User: How can a small helical binder cover a long, mostly nonpolar helical surface while accommodating the polar side chains along it? The target is a WXG100 family type VII secretion target protein from Bacillota.

Target sequence: MAYVQISADDVLNYANRLKTSENQIQTVFQEVDAKMNYLNGIWTSPASASLISQFQSLRPVFHSYLQAIETYVQFLQQTAASYQENEQQLASRIQ

Starting 64-residue minibinder: MSSPEDRAPRAIVEQFLEALIRQMSEFMDDADDPEGNDAPGDRLRAQHDRNERMLERLIREVRE

The predicted pose of the binder on its target:
Amino acid sequence: MAYVQISADDVLNYANRLKTSENQIQTVFQEVDAKMNYLNGIWTSPASASLISQFQSLRPVFHSYLQAIETYVQFLQQTAASYQENEQQLASRIQ
Amino acid sequence: MSSPEDRAPRAIVEQFLEALIRQMSEFMDDADDPEGNDAPGDRLRAQHDRNERMLERLIREVRE
């Protein structure tokens, strides 16, 4: 049976890459949010009211997305911890 | 209905929303799990797709 072997280090590296990418998403979202707040103060037209309203509706949905990313990263970290524990148990039994 | 004073703010919003979608797409490319069979990954994909659809709707409105 052929399969891809995954180590605790591989999973942790993957989780770290995802966390870095998540931080980038959060930074860009904060920039969008800051820009929308700025425009809300100076752009007064029917077009701006509709756009700002829709962005307000997006905010809680985007927070749920960030939470889903955090949950996935935590899942990967727990997986790596399980792999590391199994590796230590196997090493001690080989003696 | 577009007016001249809406043009610059619309271009600014479009640029920022496109940057956000681009960053999210890059994240999902990095998040491609070789196993692909876990519930947290399924929930992440569902939330990504939902947010992407909402952002694309916003961008279409900005472009008119």
């Amino acid at each position: 049976m052929a399969y891809v072997q995954i180590s605790a280090d591989d999973v942790l590296n993957y989780a770290n890459r995802l966390k870095t990418s998540e931080n980038q998403i959060q930074t860009v979202f904060q920039e969008v949010d800051a820009k929308m707040n700025y425009l809300n103060g100076i752009w007064t037209s029917p077009a701006s009211a509709s756009l700002i309203s829709q962005f307000q509706s997006l905010r809680p949905v985007f927070h749920s997305y960030l939470q889903a990313i955090e949950t996935y990263v935590q899942f990967l970290q727990q997986t790596a911890a399980s792999y590391q524990e199994n590796e230590q148990q196997l090493a001690s039994r080989i003696q | 209905m577009s007016s001249p004073e809406d043009r610059a703010p619309r271009a600014i919003v479009e640029q920022f929303l496109e940057a956000l979608i681009r960053q999210m797409s890059e994240f999902m490319d990095d998040a491609d799990d070789p196993e692909g069979n876990d519930a947290p990954g399924d929930r992440l994909r569902a939330q990504h797709d939902r947010n992407e659809r909402m952002l694309e709707r916003l961008i279409r409105e900005v472009r008119e």

Reply: The starting design lays two helices against that surface, mixing hydrophobic packing with hydrogen bonds. All structures here are models of the complex, and all binding outcomes are predictions drawn from them, not measurements.

User: What do the binder replacements F16L+D33Y+V62I do in the first round?

Reply: They are predicted to be neutral and are not kept. Binder Leu16 meets target Glu31, Val32 and Lys35 as phenylalanine does, and binder Ile62 retains target Leu51. Binder position 33 remains at the fringe of the interface.

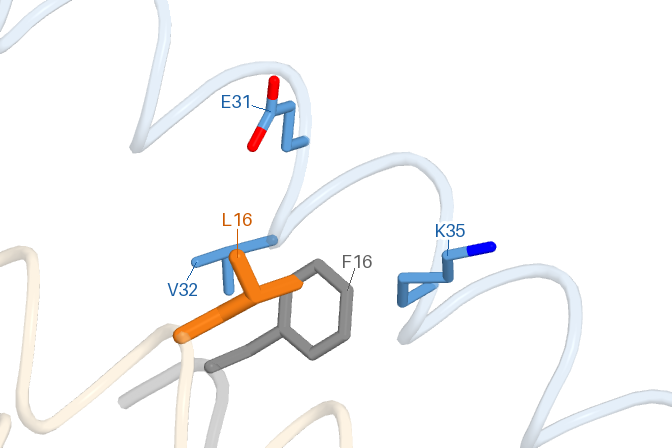
F16L beside target Glu31, Val32 and Lys35, with the old side chain gray, the new one orange and target residues blue. Each close-up shows one of several predicted models, with close polar atoms joined by dashes; only those that persist from model to model count as bonds in the text.

User: What about F16Y+R50Y?

Reply: Expected affinity is about the same, so the starting design stays. Binder Tyr16 keeps the same neighbors, and binder Tyr50 takes over arginine's contact with target Val61. Neither new hydroxyl finds a hydrogen bond to the target.

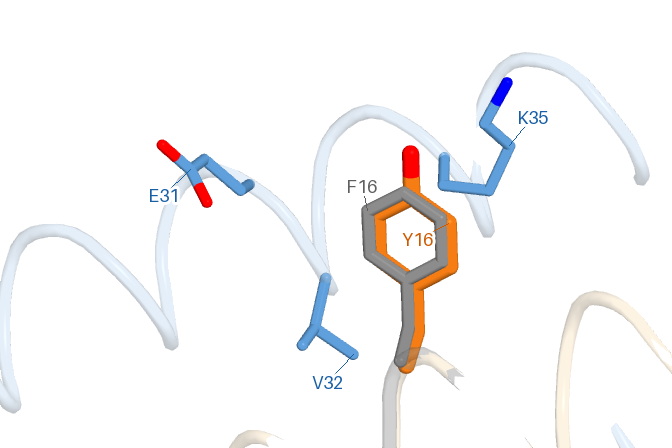
F16Y with target Glu31, Val32 and Lys35.

User: And Q23N+L55F?

Reply: This pair is expected to reduce affinity. The shorter binder Asn23 loses glutamine's hydrogen bond to target Gln24 and only grazes target Ile25 and Val28. Binder Phe55 newly reaches target Phe29 and Phe62, but binder Leu20 and Met24 lose the latter, suggesting that the ring displaces existing packing.

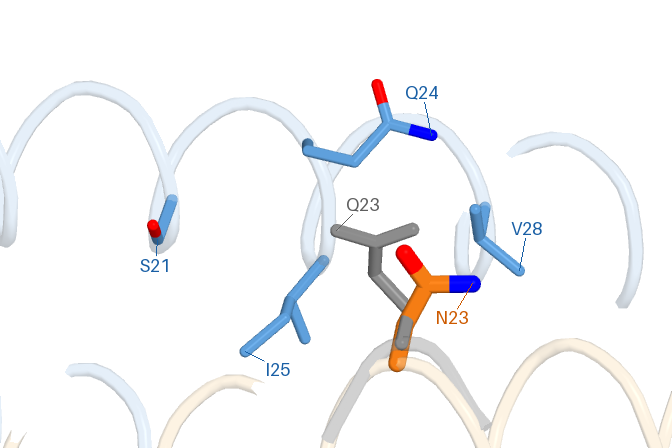
Q23N with target Ser21, Gln24, Ile25 and Val28.

User: How does M24Q+D33E fare?

Reply: It is predicted to be strongly deleterious, and the binder cannot be placed reliably. Binder Met24 originally lies against target Ile25, Phe62 and Tyr65, whereas binder Asp33 is peripheral. A polar amide in that greasy patch is the likelier problem.

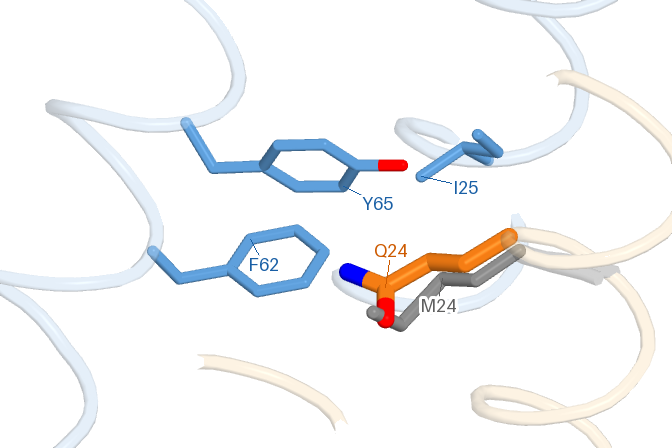
M24Q laid onto the earlier design's pose, with target Ile25, Phe62 and Tyr65.

User: What happens with R10M+D38S+G41R?

Reply: The prediction is neutral, and nothing is carried forward. Binder Met10 and Ser38 preserve the contacts with target Trp43 and Phe75, respectively. Binder Arg41 rests against target Tyr72, which glycine scarcely reaches, without a net benefit.

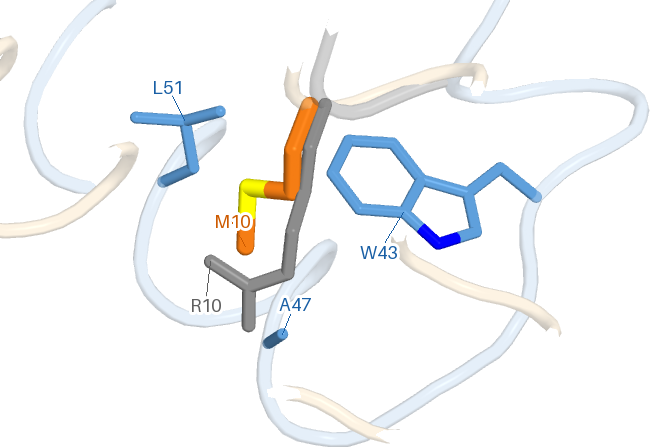
R10M with target Trp43, Ala47 and Leu51.

User: And with F27I+E61V?

Reply: Predicted affinity holds level, so the starting design remains. Binder Ile27 covers target Leu18, Ser21, Ile25 and Ile69, as the ring does. Binder Val61 gives up glutamate's hydrogen bonds to target Ser50 and Gln54, which seem dispensable in this combination.

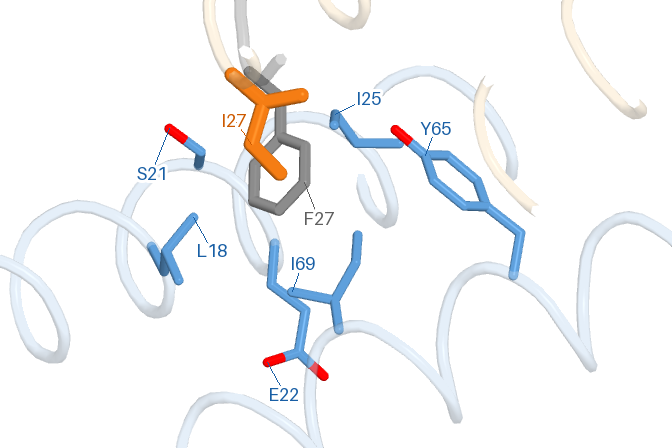
F27I with target Leu18, Ser21, Ile25 and Ile69.

User: What if the pair is F27I+H48M?

Reply: The modelled interface deteriorates sharply. The binder shifts, and its Ile27 leaves target Leu18 and Ile69. Binder Met48 still touches target Tyr65 but lacks histidine's hydrogen bond. Since F27I is tolerated in the previous round, suspicion falls on H48M or the pairing.

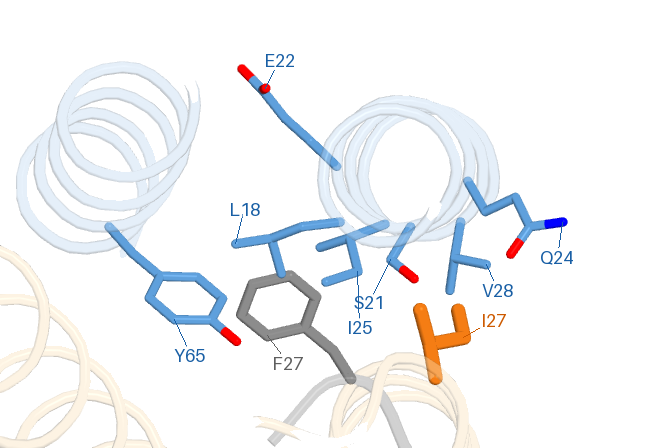
F27I with target Leu18, Ser21, Gln24 and Ile25.

User: What does A31M+G41R+N51V do?

Reply: It is expected to enhance affinity and becomes the best design so far. Binder Val51 gives up asparagine's hydrogen bonds to the target backbone but stays against target Val61, Phe62 and Tyr65, a patch that plausibly prefers a nonpolar partner. Binder Met31 keeps its backbone hydrogen bond to target Tyr14 and trades target Leu18 for Tyr72, which binder Arg41 also contacts. No replacement can be credited alone.

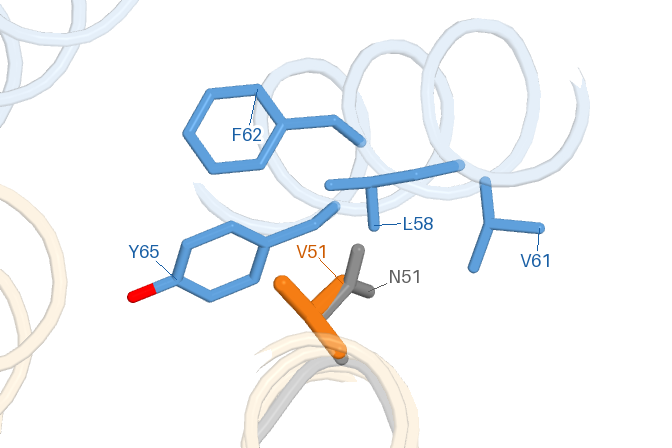
N51V with target Leu58, Val61, Phe62 and Tyr65.

User: Building on that design, what about F16V+D38Y+R41M?

Reply: The set is predicted to be neutral and is not adopted. Binder Val16 keeps target Val32 and Lys35 but loses Glu31, and binder Met41 substitutes for arginine against target Tyr72. Binder Tyr38 and Pro40 let go of target Phe75 at no evident net cost.

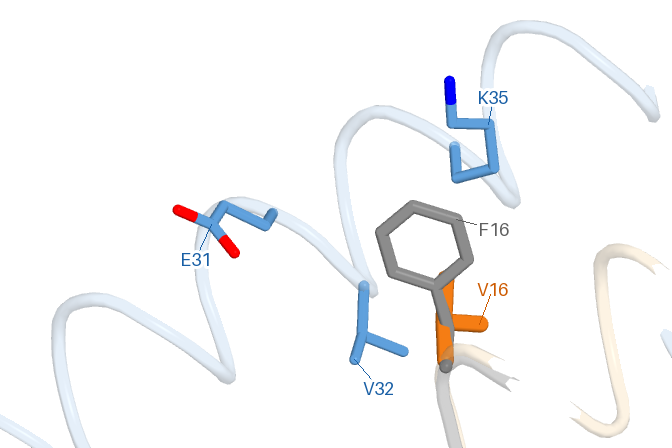
F16V with target Glu31, Val32 and Lys35.

User: How about D30Y+V51Q+L55I?

Reply: A large drop in affinity is expected, and no dependable binding arrangement emerges. Binder Tyr30 cannot form aspartate's salt bridge to target Arg17, binder Gln51 brings a longer, polar chain to valine's hydrophobic patch, and binder Ile55 changes the branching beside target Leu58. Any of these could contribute.

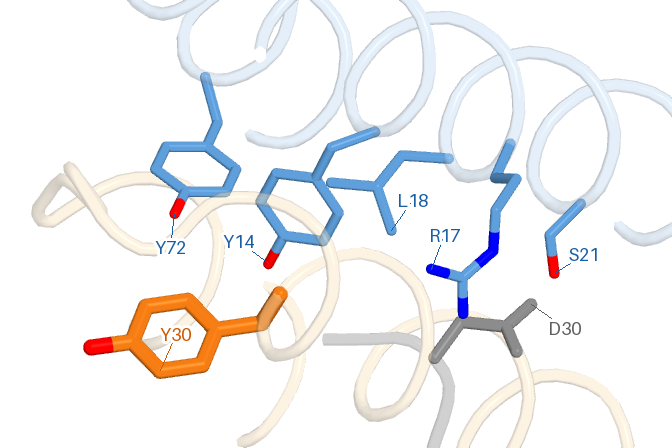
D30Y laid onto the earlier design's pose, with target Tyr14, Arg17 and Ser21.

User: And L20F+M54K+E61Q?

Reply: The modelled interface deteriorates. Binder Phe20 brings more bulk to the same target Val28, Phe29 and Phe62, while binder Lys54 puts a charge near nonpolar target Leu58 and Val61. Binder Gln61 keeps the hydrogen bond to target Gln54 but loses Ser50 and Leu51. Crowding or poorly solvated charge may be responsible.

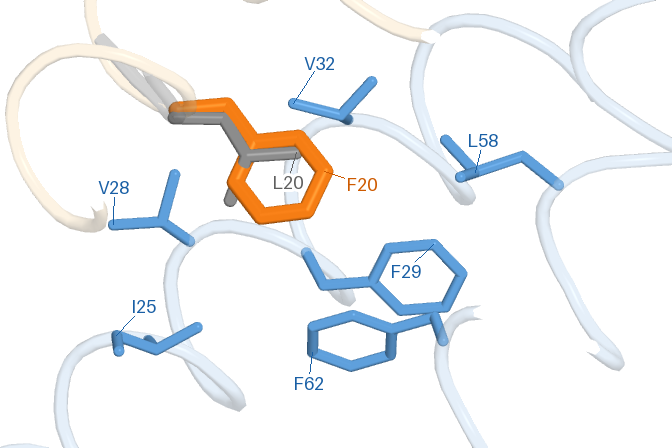
L20F with target Val28, Phe29, Val32 and Phe62.

User: What comes of L20Y+H48W?

Reply: These replacements are expected to reduce affinity greatly. Binder Tyr20 retains leucine's partners and adds target Val32, and binder Trp48 stays on target Tyr65. However, binder Gln23 detaches from target Gln24 and Ile25, as though the larger rings prop the helices apart.

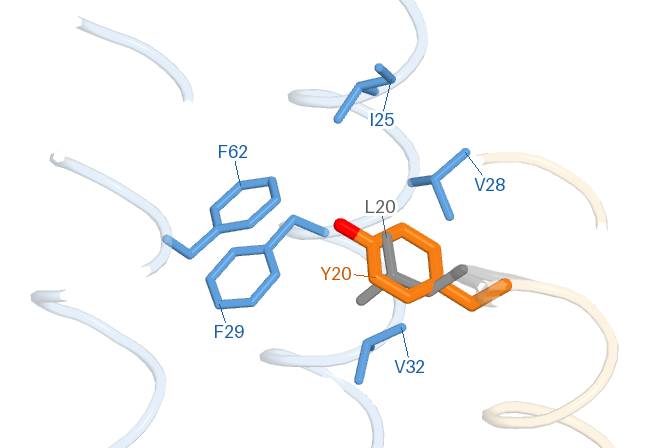
L20Y with target Val28, Phe29, Val32 and Phe62.

User: What about Q23M+L44Y?

Reply: This round is predicted to be highly deleterious. Binder Met23 loses the hydrogen bond to target Gln24 and the contact with target Val28. Binder Tyr44 gains a hydrogen bond to the backbone of target Ala68 but loses leucine's packing against target Tyr65. The binder also releases target Phe75, perhaps because the ring fits poorly.

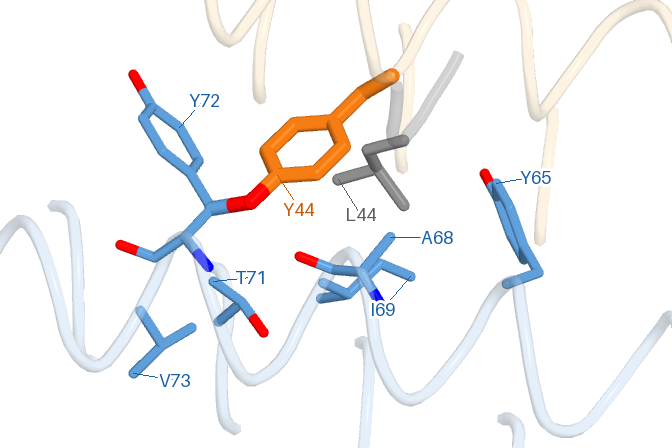
L44Y with target Tyr65, Ala68, Ile69 and Tyr72.

User: How does R10M+A19S+F27V compare?

Reply: It is expected to reduce affinity. Binder Val27 holds only target Leu18, losing Ser21, Ile25 and Ile69, so valine may be too small here. Binder Met10 still meets target Trp43 and binder Ser19 remains marginal, though binder Asp6 and Gln23 lose hydrogen bonds to the target.

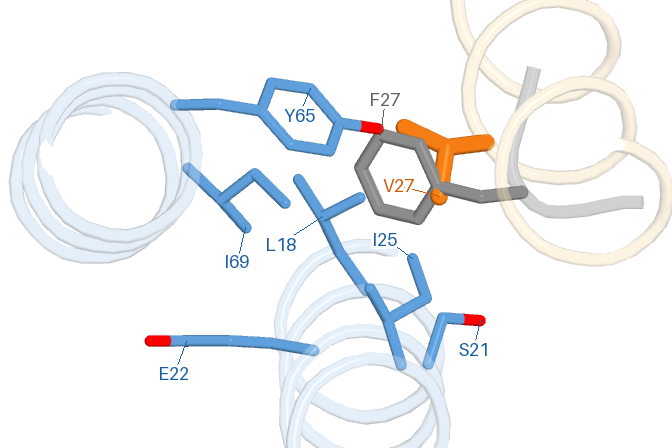
F27V with target Leu18, Ser21, Ile25 and Ile69.

User: And F27I+R41W+L58F?

Reply: The modelled interface deteriorates severely. Binder Ile27 falls short of target Ile69, binder Trp41 stays on target Tyr72, and binder Phe58 adds target Phe55. Binder Gln23 again loses its hydrogen bond. These modest changes do not fully explain so large a decline.

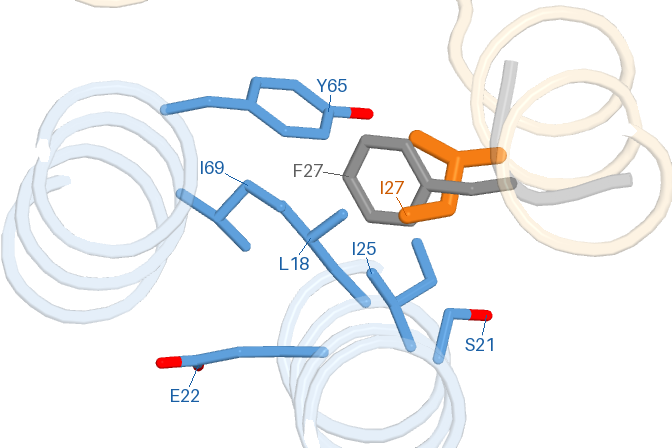
F27I with target Leu18, Ser21, Ile25 and Ile69.

User: What does E26L+P34G do?

Reply: It is predicted to be beneficial and becomes the best design so far. Binder Leu26, like glutamate, only brushes target Ser21, and binder Gly34 largely gives up proline's contact with target Tyr14. The gain seems indirect: binder Asp30 now lies against target Arg17 and hydrogen-bonds to target Ser21, while binder Arg41 bonds to target Tyr14. A more flexible loop may let these neighbors settle, although the replacements are not tested separately.

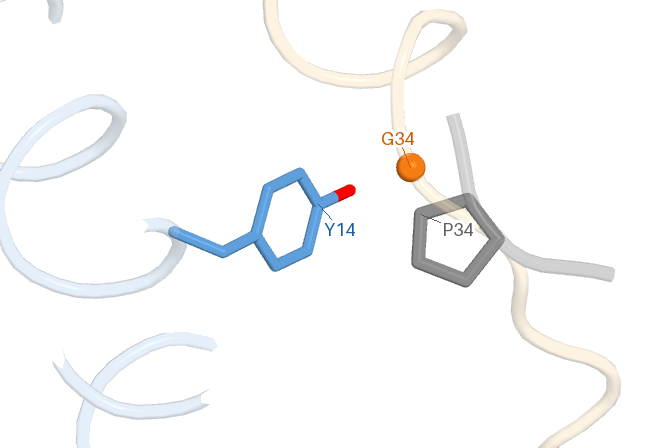
P34G with target Tyr14.

User: From there, what about A19Y+D38V?

Reply: The pair is predicted to be deleterious and is dropped. Binder Tyr19 engages target Val28, which alanine hardly reaches, and binder Val38 keeps target Phe75. However, binder Gln23 and Asp30 lose packing against target Ile25 and Arg17, respectively, and binder Arg41 loses its bond to target Tyr14, possibly outweighing the gain.

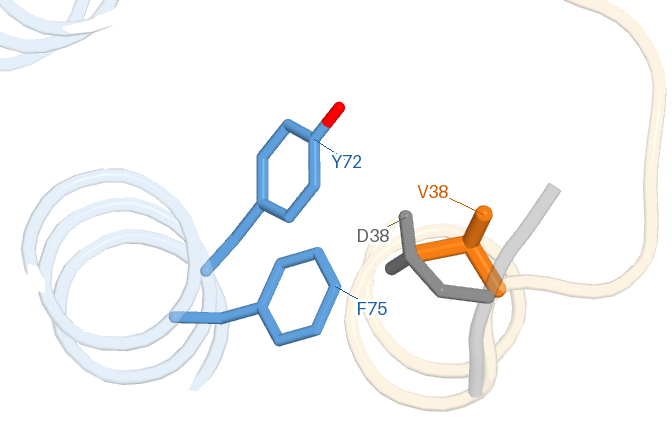
D38V with target Tyr72 and Phe75.

User: Which design is best overall?

Reply: The one carrying E26L+A31M+P34G+G41R+N51V. Its interface is confidently modelled, and together these replacements are expected to enhance affinity greatly over the start.

Final sequence: MSSPEDRAPRAIVEQFLEALIRQMSLFMDDMDDGEGNDAPRDRLRAQHDRVERMLERLIREVRE

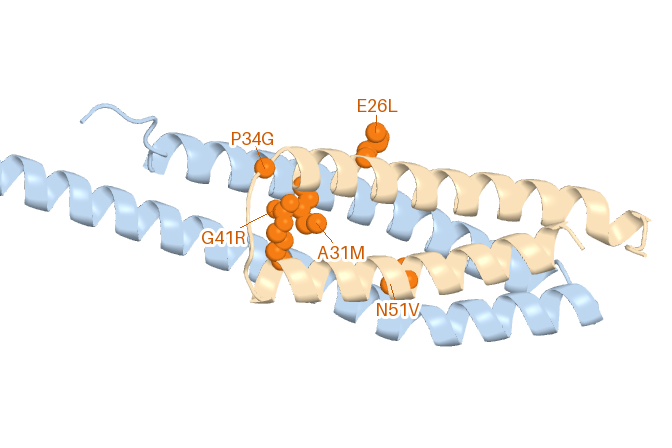
The whole final complex, with the target pale blue, the binder pale orange and side chains that differ from the start as orange spheres.

User: What does this target want from a binder?

Reply: The predictions favor a closely fitted hydrophobic core, though grouped replacements make each positional preference an inference. On the binder's first helix, that means Leu20 against target Val28, Phe29 and Phe62, binder Met24 against target Tyr65, and a large nonpolar side chain such as binder Phe27 spanning target Leu18, Ile25 and Ile69. On the second, binder Leu44, His48, Val51 and Met54 cover the target face from Leu58 to Tyr72.

Around that core, they favor polar groups that reach their partners: binder Gln23 to target Gln24, binder Asp30 and Asp33 to target Arg17, and binder Arg41 to target Tyr14 and Tyr72, accompanied by binder Met31 and a glycine in the loop. Binder position 16 appears permissive, accepting leucine, tyrosine or valine.

The predictions disfavor combinations that put larger aromatics at binder positions 20, 44, 48, 55 or 58, make 24 or 54 polar, shrink 27 to valine, or replace Gln23 or His48. Added bulk seems to be a poor trade when it pulls neighboring side chains off the target.